The target is NADPH-dependent 7-cyano-7-deazaguanine reductase from Fibrobacterota.

Target sequence: MFYDNIRLLQEPGTKESLPKLEPIPSPMDNTGVVRIVFPEFTCVCPKTGYPDFGSIELYYQPDTSMVELKSWKLFLNAFRMIGTYHEEVTHFIFTHLCEQLSPTWAMVTGDFFPRGNVDTTVVFETPVQRPHGADTLLLRHTPHTRSYHG

Starting minibinder sequence: GKEEIILKILDVAFELFMLIEDEEEEEIAREIFKEVLLEYFSEEDAQELTDLFFDFRYAFRYSDDHDEVYDKFDEAMEALIEFLNQ

A model of the two together, with the target as the first chain:
Amino acid sequence: MFYDNIRLLQEPGTKESLPKLEPIPSPMDNTGVVRIVFPEFTCVCPKTGYPDFGSIELYYQPDTSMVELKSWKLFLNAFRMIGTYHEEVTHFIFTHLCEQLSPTWAMVTGDFFPRGNVDTTVVFETPVQRPHGADTLLLRHTPHTRSYHG
Amino acid sequence: GKEEIILKILDVAFELFMLIEDEEEEEIAREIFKEVLLEYFSEEDAQELTDLFFDFRYAFRYSDDHDEVYDKFDEAMEALIEFLNQ
């Protein structure tokens, strides 16, 4: 079968092989919360070689730096041919964002399309009190408010 | 071999999909994708593959039915494999 013969083109994501996130100065005074969605995230299942499809959602409150949006898109797209598990890639994206931007608060969600009988949603969040307004963004975009229309 | 061609085509497709921000850029991306396919396929087959892969992209971006996304991807891949075996 085709999928049994797909081989990974690259090692699982290494920091040196990935595009850099670009920090840009934040004009905010730590009052803003930002939601950024990359809805066409692809990586490769390391066991089957078949693509995994999903979305990556970033919620964060910048301190001194925001992430430049083109660099964020390029960084996420670089996983398209990299074999990785859902938990592993979501954690890597979260830790890399925190290392590069040092946000006051951040949360990264990996929402992967179910295949077979498994539905995977992965969340990593900085262990601090959520900023004002973050819960409003989360309620607006939870699955139970979103799923009725898709 | 054929596996390398498949992986190259997938890599190009996913890179192009990320770059599309409007209808004009989608049309340009279709042209670029088809040109890559013309290295390996007839005009007719390259056009059909382009249509199938961009139907997949549309489902990937807009459909709330995840089975549809997988079905569209599988349809594009089955055609790609079939045309490589001709």
């Amino acid at each position: 079968m085709f999928y049994d013969n797909i081989r990974l083109l690259q090692e699982p994501g290494t920091k040196e092989s990935l595009p850099k996130l670009e920090p840009i100065p934040s004009p905010m005074d730590n009052t803003g919360v930002v939601r950024i969605v990359f809805p066409e995230f692809t990586c490769v299942c390391p066991k089957t070689g078949y693509p995994d499809f999903g979305s990556i959602e970033l919620y964060y409150q910048p301190d001194t730096s925001m992430v430049e949006l083109k660099s964020w898109k390029l960084f996420l797209n670089a996983f398209r041919m990299i074999g990785t598990y859902h938990e592993e890639v979501t954690h890597f994206i979260f830790t890399h964002l925190c290392e590069q931007l040092s946000p006051t608060w951040a949360m990264v969600t990996g929402d992967f399309f179910p295949r077979g009988n498994v539905d995977t949603t992965v969340v990593f969040e900085t262990p601090v009190q959520r900023p004002h307004g973050a819960d409003t963004l989360l309620l607006r975009h939870t699955p139970h408010t979103r799923s009725y229309h898709g | 071999g054929k596996e390398e061609i498949i992986l190259k085509i997938l890599d190009v497709a996913f890179e192009l999909f990320m770059l599309i921000e409007d209808e004009e850029e989608e049309e340009i991306a279709r042209e670029i994708f088809k040109e890559v396919l013309l290295e390996y396929f007839s005009e007719e087959d390259a056009q059909e593959l382009t249509d199938l892969f961009f139907d997949f992209r549309y489902a990937f971006r807009y459909s709330d039915d995840h089975d549809e996304v997988y079905d569209k991807f599988d349809e594009a891949m089955e055609a790609l494999i079939e045309f490589l075996n001709q």

All structures and changes in binding described here are computed predictions, with no measurement to confirm them.

If the binder takes the substitutions L10P and F73G, its complex with the target is predicted to form less readily. In helix 1, L10 rests against target M81, whereas proline finds no lasting partner. In helix 4, F73 lies against target Y3, Y50, P51 and F53, and glycine only grazes Y3. Both substitutions remove nonpolar surface, and both new residues tend to destabilize helices, so either could be responsible. The starting design remains the incumbent, the best design so far and the parent of the next variant.

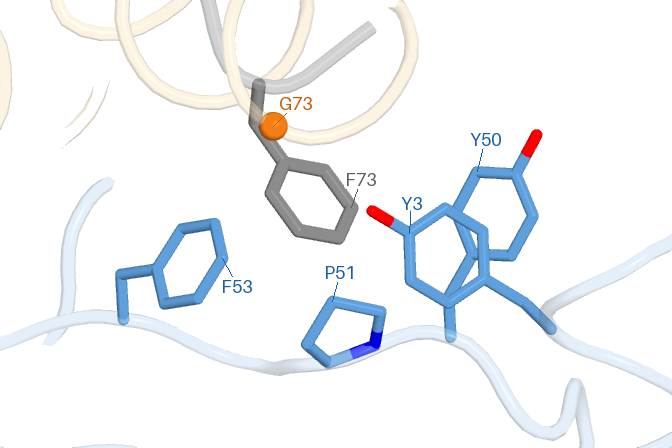
F73G beside target Y3, Y50, P51 and F53, with the old side chain in gray, the new in orange and target residues in blue. Only one of the repeated predictions is pictured each time, with dashes for its possible hydrogen bonds; some don't hold up in repeat predictions, and the text doesn't count them.

Predicted binding by the F14Y variant resembles that of the incumbent. F14, in helix 1, contacts target T42, F53 and R80, and its backbone hydrogen-bonds to target N77. Tyrosine keeps T42 and R80 but exchanges the other two for target M81. The site seems to accept the added hydroxyl without profiting from it, and F14 stays.

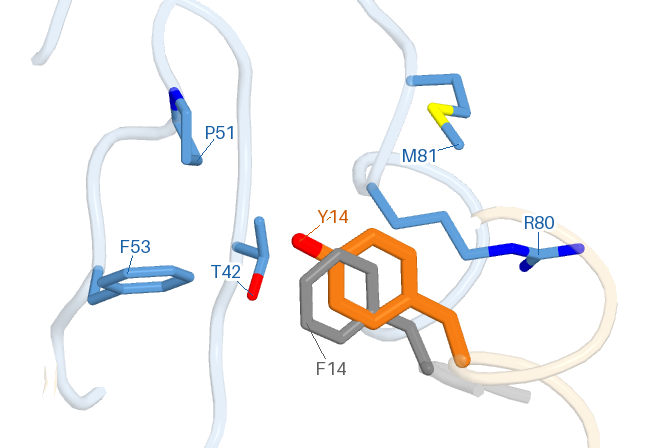
F14Y among target T42, P51, F53, R80 and M81.

Next come L7K, D11Y and E15M, all in helix 1. Predicted affinity for the target: worsened. Binder D11 forms a salt bridge with target R80, which tyrosine gives up to lie along the target loop from L9 to P12. Binder K7 loses leucine's contact with target L9, while M15, replacing a barely engaged glutamate, picks that residue up. The binder shifts, and its new contacts may not repay the lost charge pair, although the three effects cannot be separated. None of the substitutions is kept.

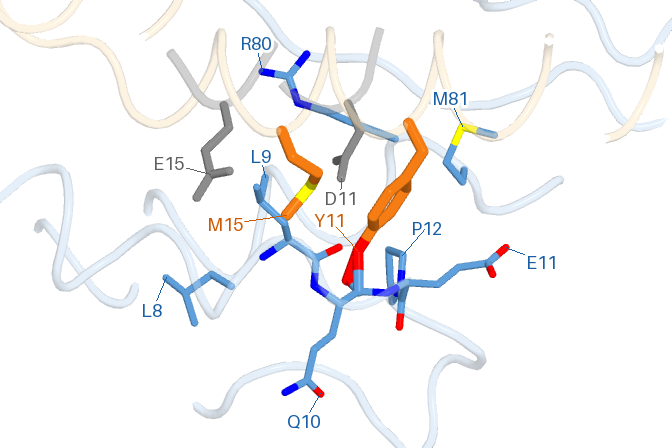
D11Y and E15M with target L8 through P12, R80 and M81.

With E3S, D11E and D64Y, the complex is expected to form less readily. In helix 1, serine loses the packing and hydrogen bond that E3 makes with target R7. Binder E11 still pairs with target R80 but leaves M81, and the loop residue Y64 settles against target H149, which aspartate only brushes. Preserving the charge at position 11 is evidently not enough to protect this combination, and the incumbent stands.

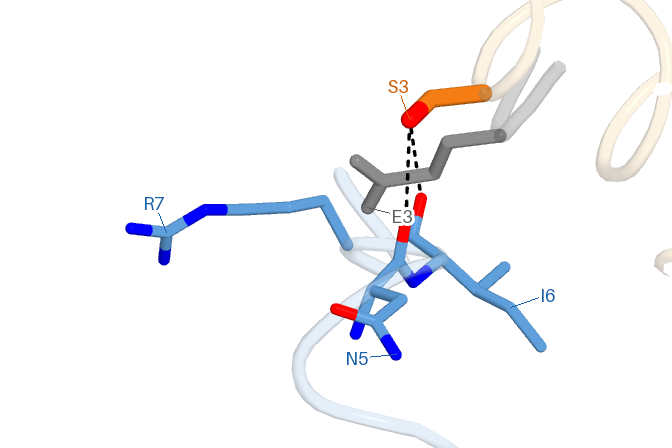
E3S near target N5, I6 and R7.

Modelled binding by the variant carrying L19Y, D64S and Y70D falls far behind that of the incumbent. No reliable bound structure emerges, so only the old contacts offer clues. Binder L19 and D64 hardly engage the target, but Y70, in helix 4, contacts target Y50, F53, F113 and R115 and hydrogen-bonds to the F113 backbone. A small charged group in this largely aromatic patch is a plausible cause, though it is not tested alone. The variant is dropped.

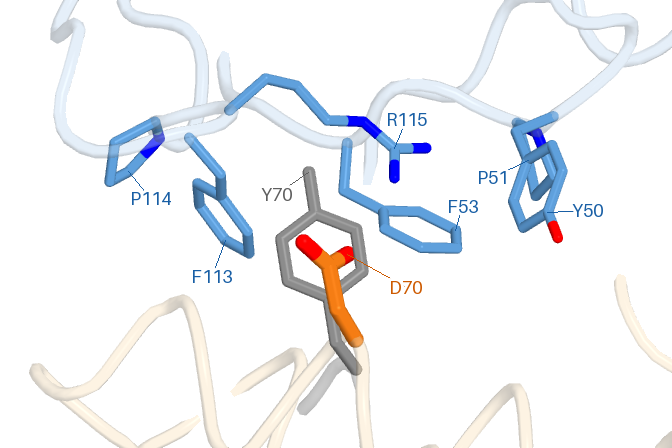
Y70D with target Y50, P51, F53, F113, P114 and R115.

Now take D11Q alone. Predicted affinity: greatly worsened. Glutamine is longer than aspartate and neutral, so it cannot reproduce the salt bridge to target R80 and may fit differently against target M81. The binder can no longer be placed with confidence, which leaves that explanation an inference. This single substitution does show that position 11 is sensitive, and D11 is retained.

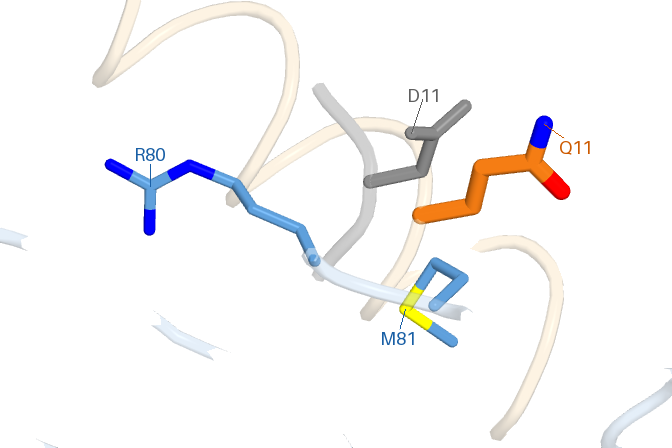
D11Q with target R80 and M81.

If the binder undergoes E25D, in helix 2, the complex is predicted to form more readily. Neither acid makes a lasting target contact here. The binder shifts, bringing its R61 against target P39, while its E3 leaves target R7 and its D74 loses a hydrogen bond to target Y3. These contacts do not explain the gain. The E25D variant becomes the incumbent.

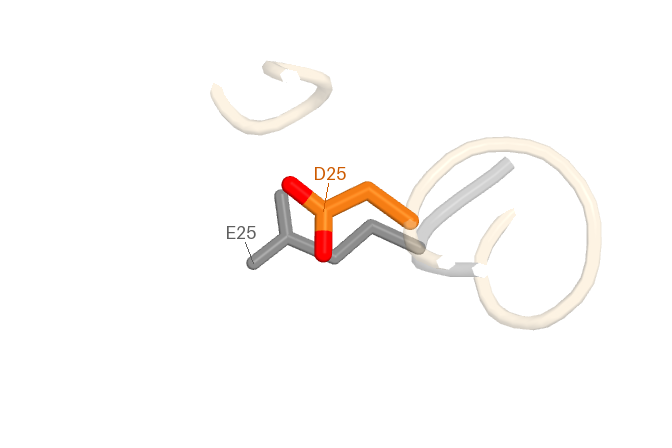
E25D, with no target residue near enough to draw.

Computed binding by the variant adding E15G, D64G and Y70W surpasses that of the incumbent. Binder W70 keeps tyrosine's contacts with target F53, F113, P114 and R115, including the hydrogen bond to the F113 backbone. G15 gives up glutamate's packing against target R80, and G64, in a loop, merely skims target Y148. The backbone of binder D11 also gains a hydrogen bond to R80. The larger indole may cover its patch better, or G15 may let helix 1 approach more closely, but no substitution can take sole credit. All three are carried forward.

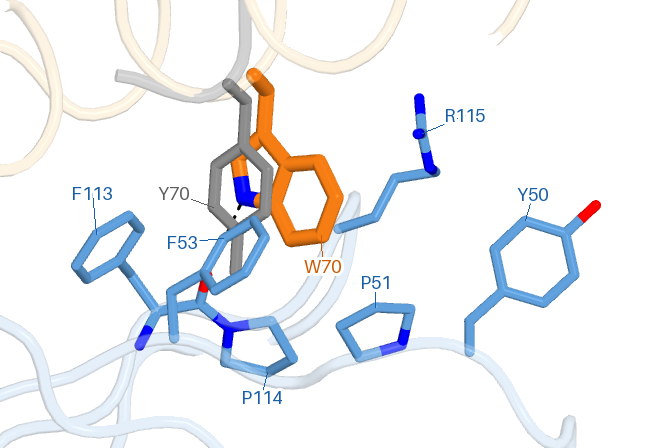
Y70W among target Y50, P51, F53, F113, P114 and R115.

Consider M18G with L19Y, neighbors in helix 1. Expected affinity: improved. Binder M18 lies against target F38, K73, L74 and N77, and glycine leaves most of that surface free. Position 19 moves from target F2, N5, I6 and L9 over to L74, while the backbone hydrogen bond to target N77 passes from binder F14 to G15. Removing methionine may give the helix room to reseat, although tyrosine could contribute too. This variant is the new incumbent.

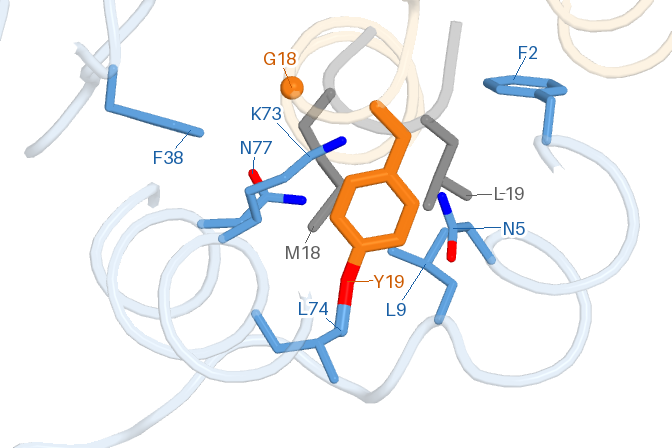
M18G and L19Y with target F2, N5, L9, F38, K73, L74 and N77.

With I28L in helix 2, the complex is predicted to form about as readily as before. Isoleucine has no steady partner, whereas leucine reaches target F2 and Y3. An added contact need not bring a predicted advantage, and I28 stays.

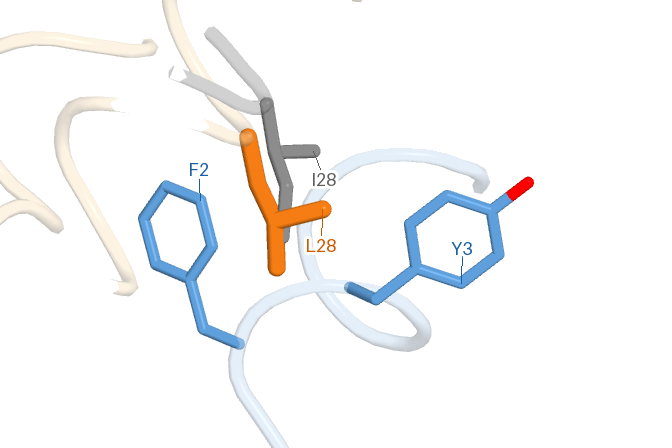
I28L beside target F2 and Y3.

Predicted binding by the Y19L variant exceeds that of the incumbent. Where tyrosine rests only on target L74, leucine nestles among target L8, K73, L74 and N77, and its backbone hydrogen-bonds to target R7. The binder shifts again, so that its L16 and D25 meet target L8 and D25 forms a salt bridge with R7. The smaller, branched side chain probably fits better between these target helices. Since this restores the original leucine, it also points to M18G as the useful half of the earlier pair. Y19L is adopted.

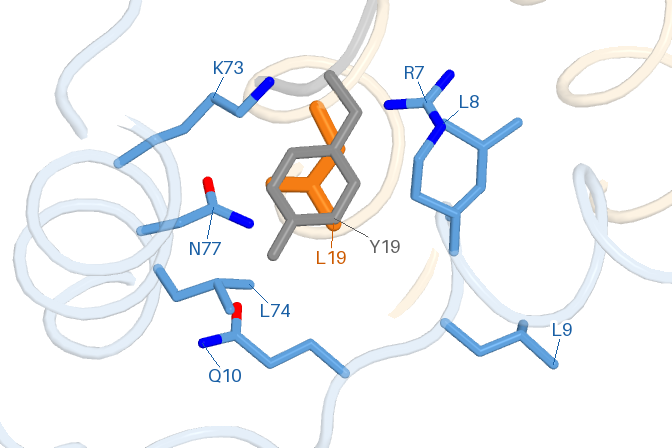
Y19L with target R7 through Q10, K73, L74 and N77.

The next substitution is D25M. Predicted affinity: maintained. Methionine loses the salt bridge to target R7 and only grazes target L8, which binder I32 now contacts. That charge pair appears dispensable, perhaps because the new packing compensates. The incumbent keeps D25.

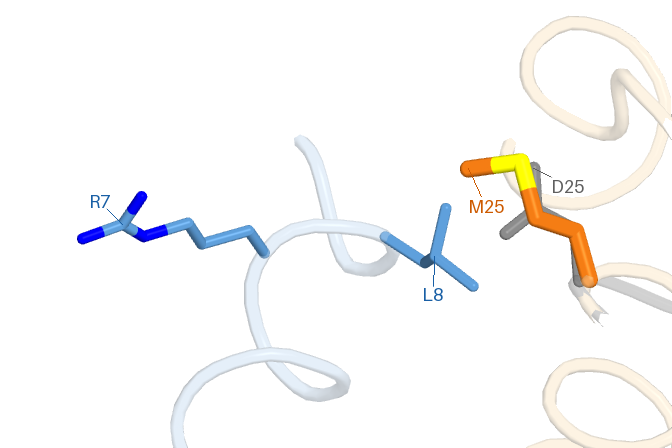
D25M beside target R7 and L8.

If the binder takes I28S, the complex is expected to form about as readily. In the current arrangement, I28 touches target N5 and L8. Serine instead hydrogen-bonds to N5, and binder I32 again reaches L8. Position 28 thus seems to tolerate both polar and nonpolar side chains, and the incumbent is unchanged.

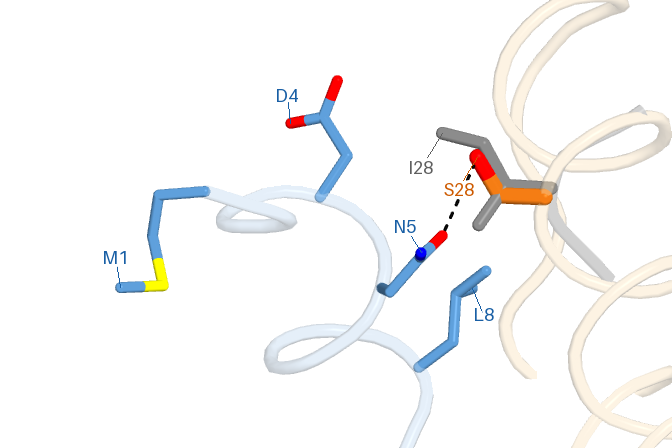
I28S with target M1, D4, N5 and L8.

Modelled binding by the variant combining D11N and R61E trails that of the incumbent by a wide margin. Binder N11 still hydrogen-bonds to target R80 but cannot form the salt bridge. In helix 3, R61 lies against target P39 and E40, and its replacement puts a negative charge beside that glutamate. The binder shifts, and its L16 and L19 lose target L8. Lost attraction and new repulsion may both contribute, the former agreeing with D11Q. Neither substitution is kept.

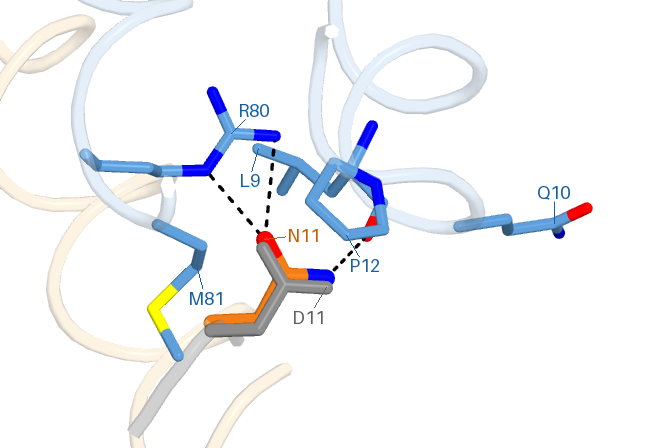
D11N with target L9, Q10, P12, R80 and M81.

Turn to H66V, in helix 4. Computed affinity: essentially unchanged. Histidine contacts target F113 and hydrogen-bonds to target D119. Valine instead meets target P114, R146 and Y148, with a hydrogen bond between its backbone and that of target S147. One set of contacts seems to stand in for the other, and H66 remains.

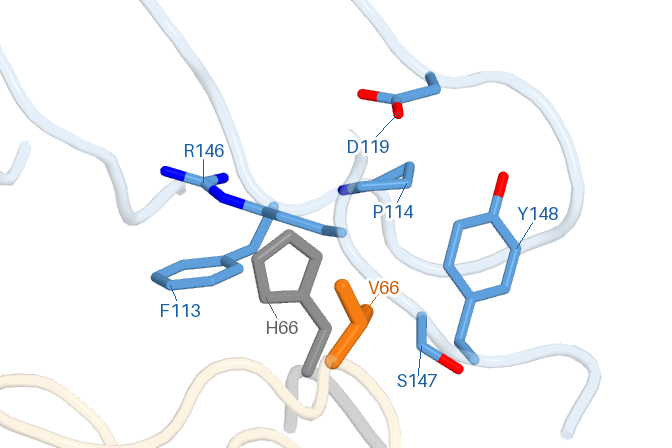
H66V with target F113, P114, D119, R146, S147 and Y148.

Predicted binding by the F17N variant is similar to that of the incumbent. In helix 1, F17 scarcely reaches target E40. Asparagine makes fuller contact with it, while binder L19 loses target L74. The ring appears to add little to the interface, but replacing it brings no gain, so F17 stays.

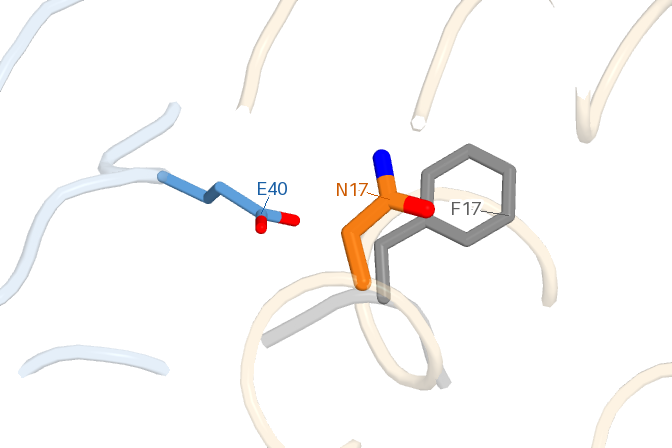
F17N beside target E40.

The best design overall is the incumbent established by Y19L. It differs from the start by E15G, M18G, E25D, D64G and Y70W, is predicted to bind far better, and has a confidently modelled interface.

Final sequence: GKEEIILKILDVAFGLFGLIEDEEDEEIAREIFKEVLLEYFSEEDAQELTDLFFDFRYAFRYSGDHDEVWDKFDEAMEALIEFLNQ

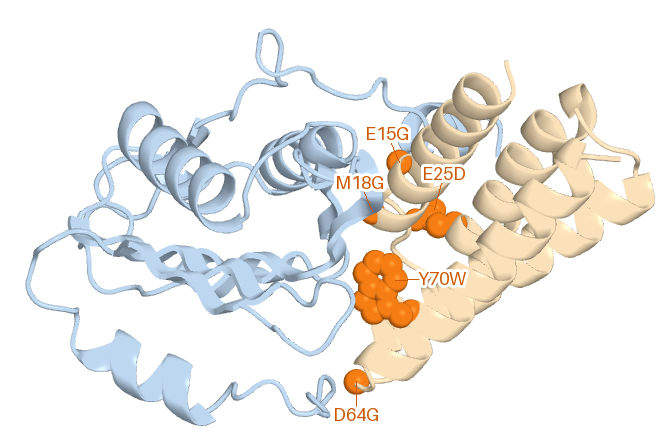
The final complex, with the target in pale blue, the binder in pale orange and side chains that differ from the start as orange spheres.

For this target, the predictions favor a binder that lays aromatic side chains over target Y50, P51, F53 and F113. Binder F14, F56, F60, W70 and F73 share that work, with W70 also hydrogen-bonding to the target backbone. They favor complementary charges as well, most clearly aspartate at binder position 11 opposite target R80. In the final model, binder E21 also pairs with target R7 and K73, and binder R57 and R61 face target E40.

Along helix 1, the preferred combination is glycine at 15 and 18 with leucine at 19, which sits between target L8 and L74. Binder positions 17, 25, 28 and 66 allow some variation, and 14 accepts tyrosine. The predictions argue against replacing D11 and, on evidence from combined substitutions only, against proline at 10, glycine at 73 and acidic side chains at 61 or 70.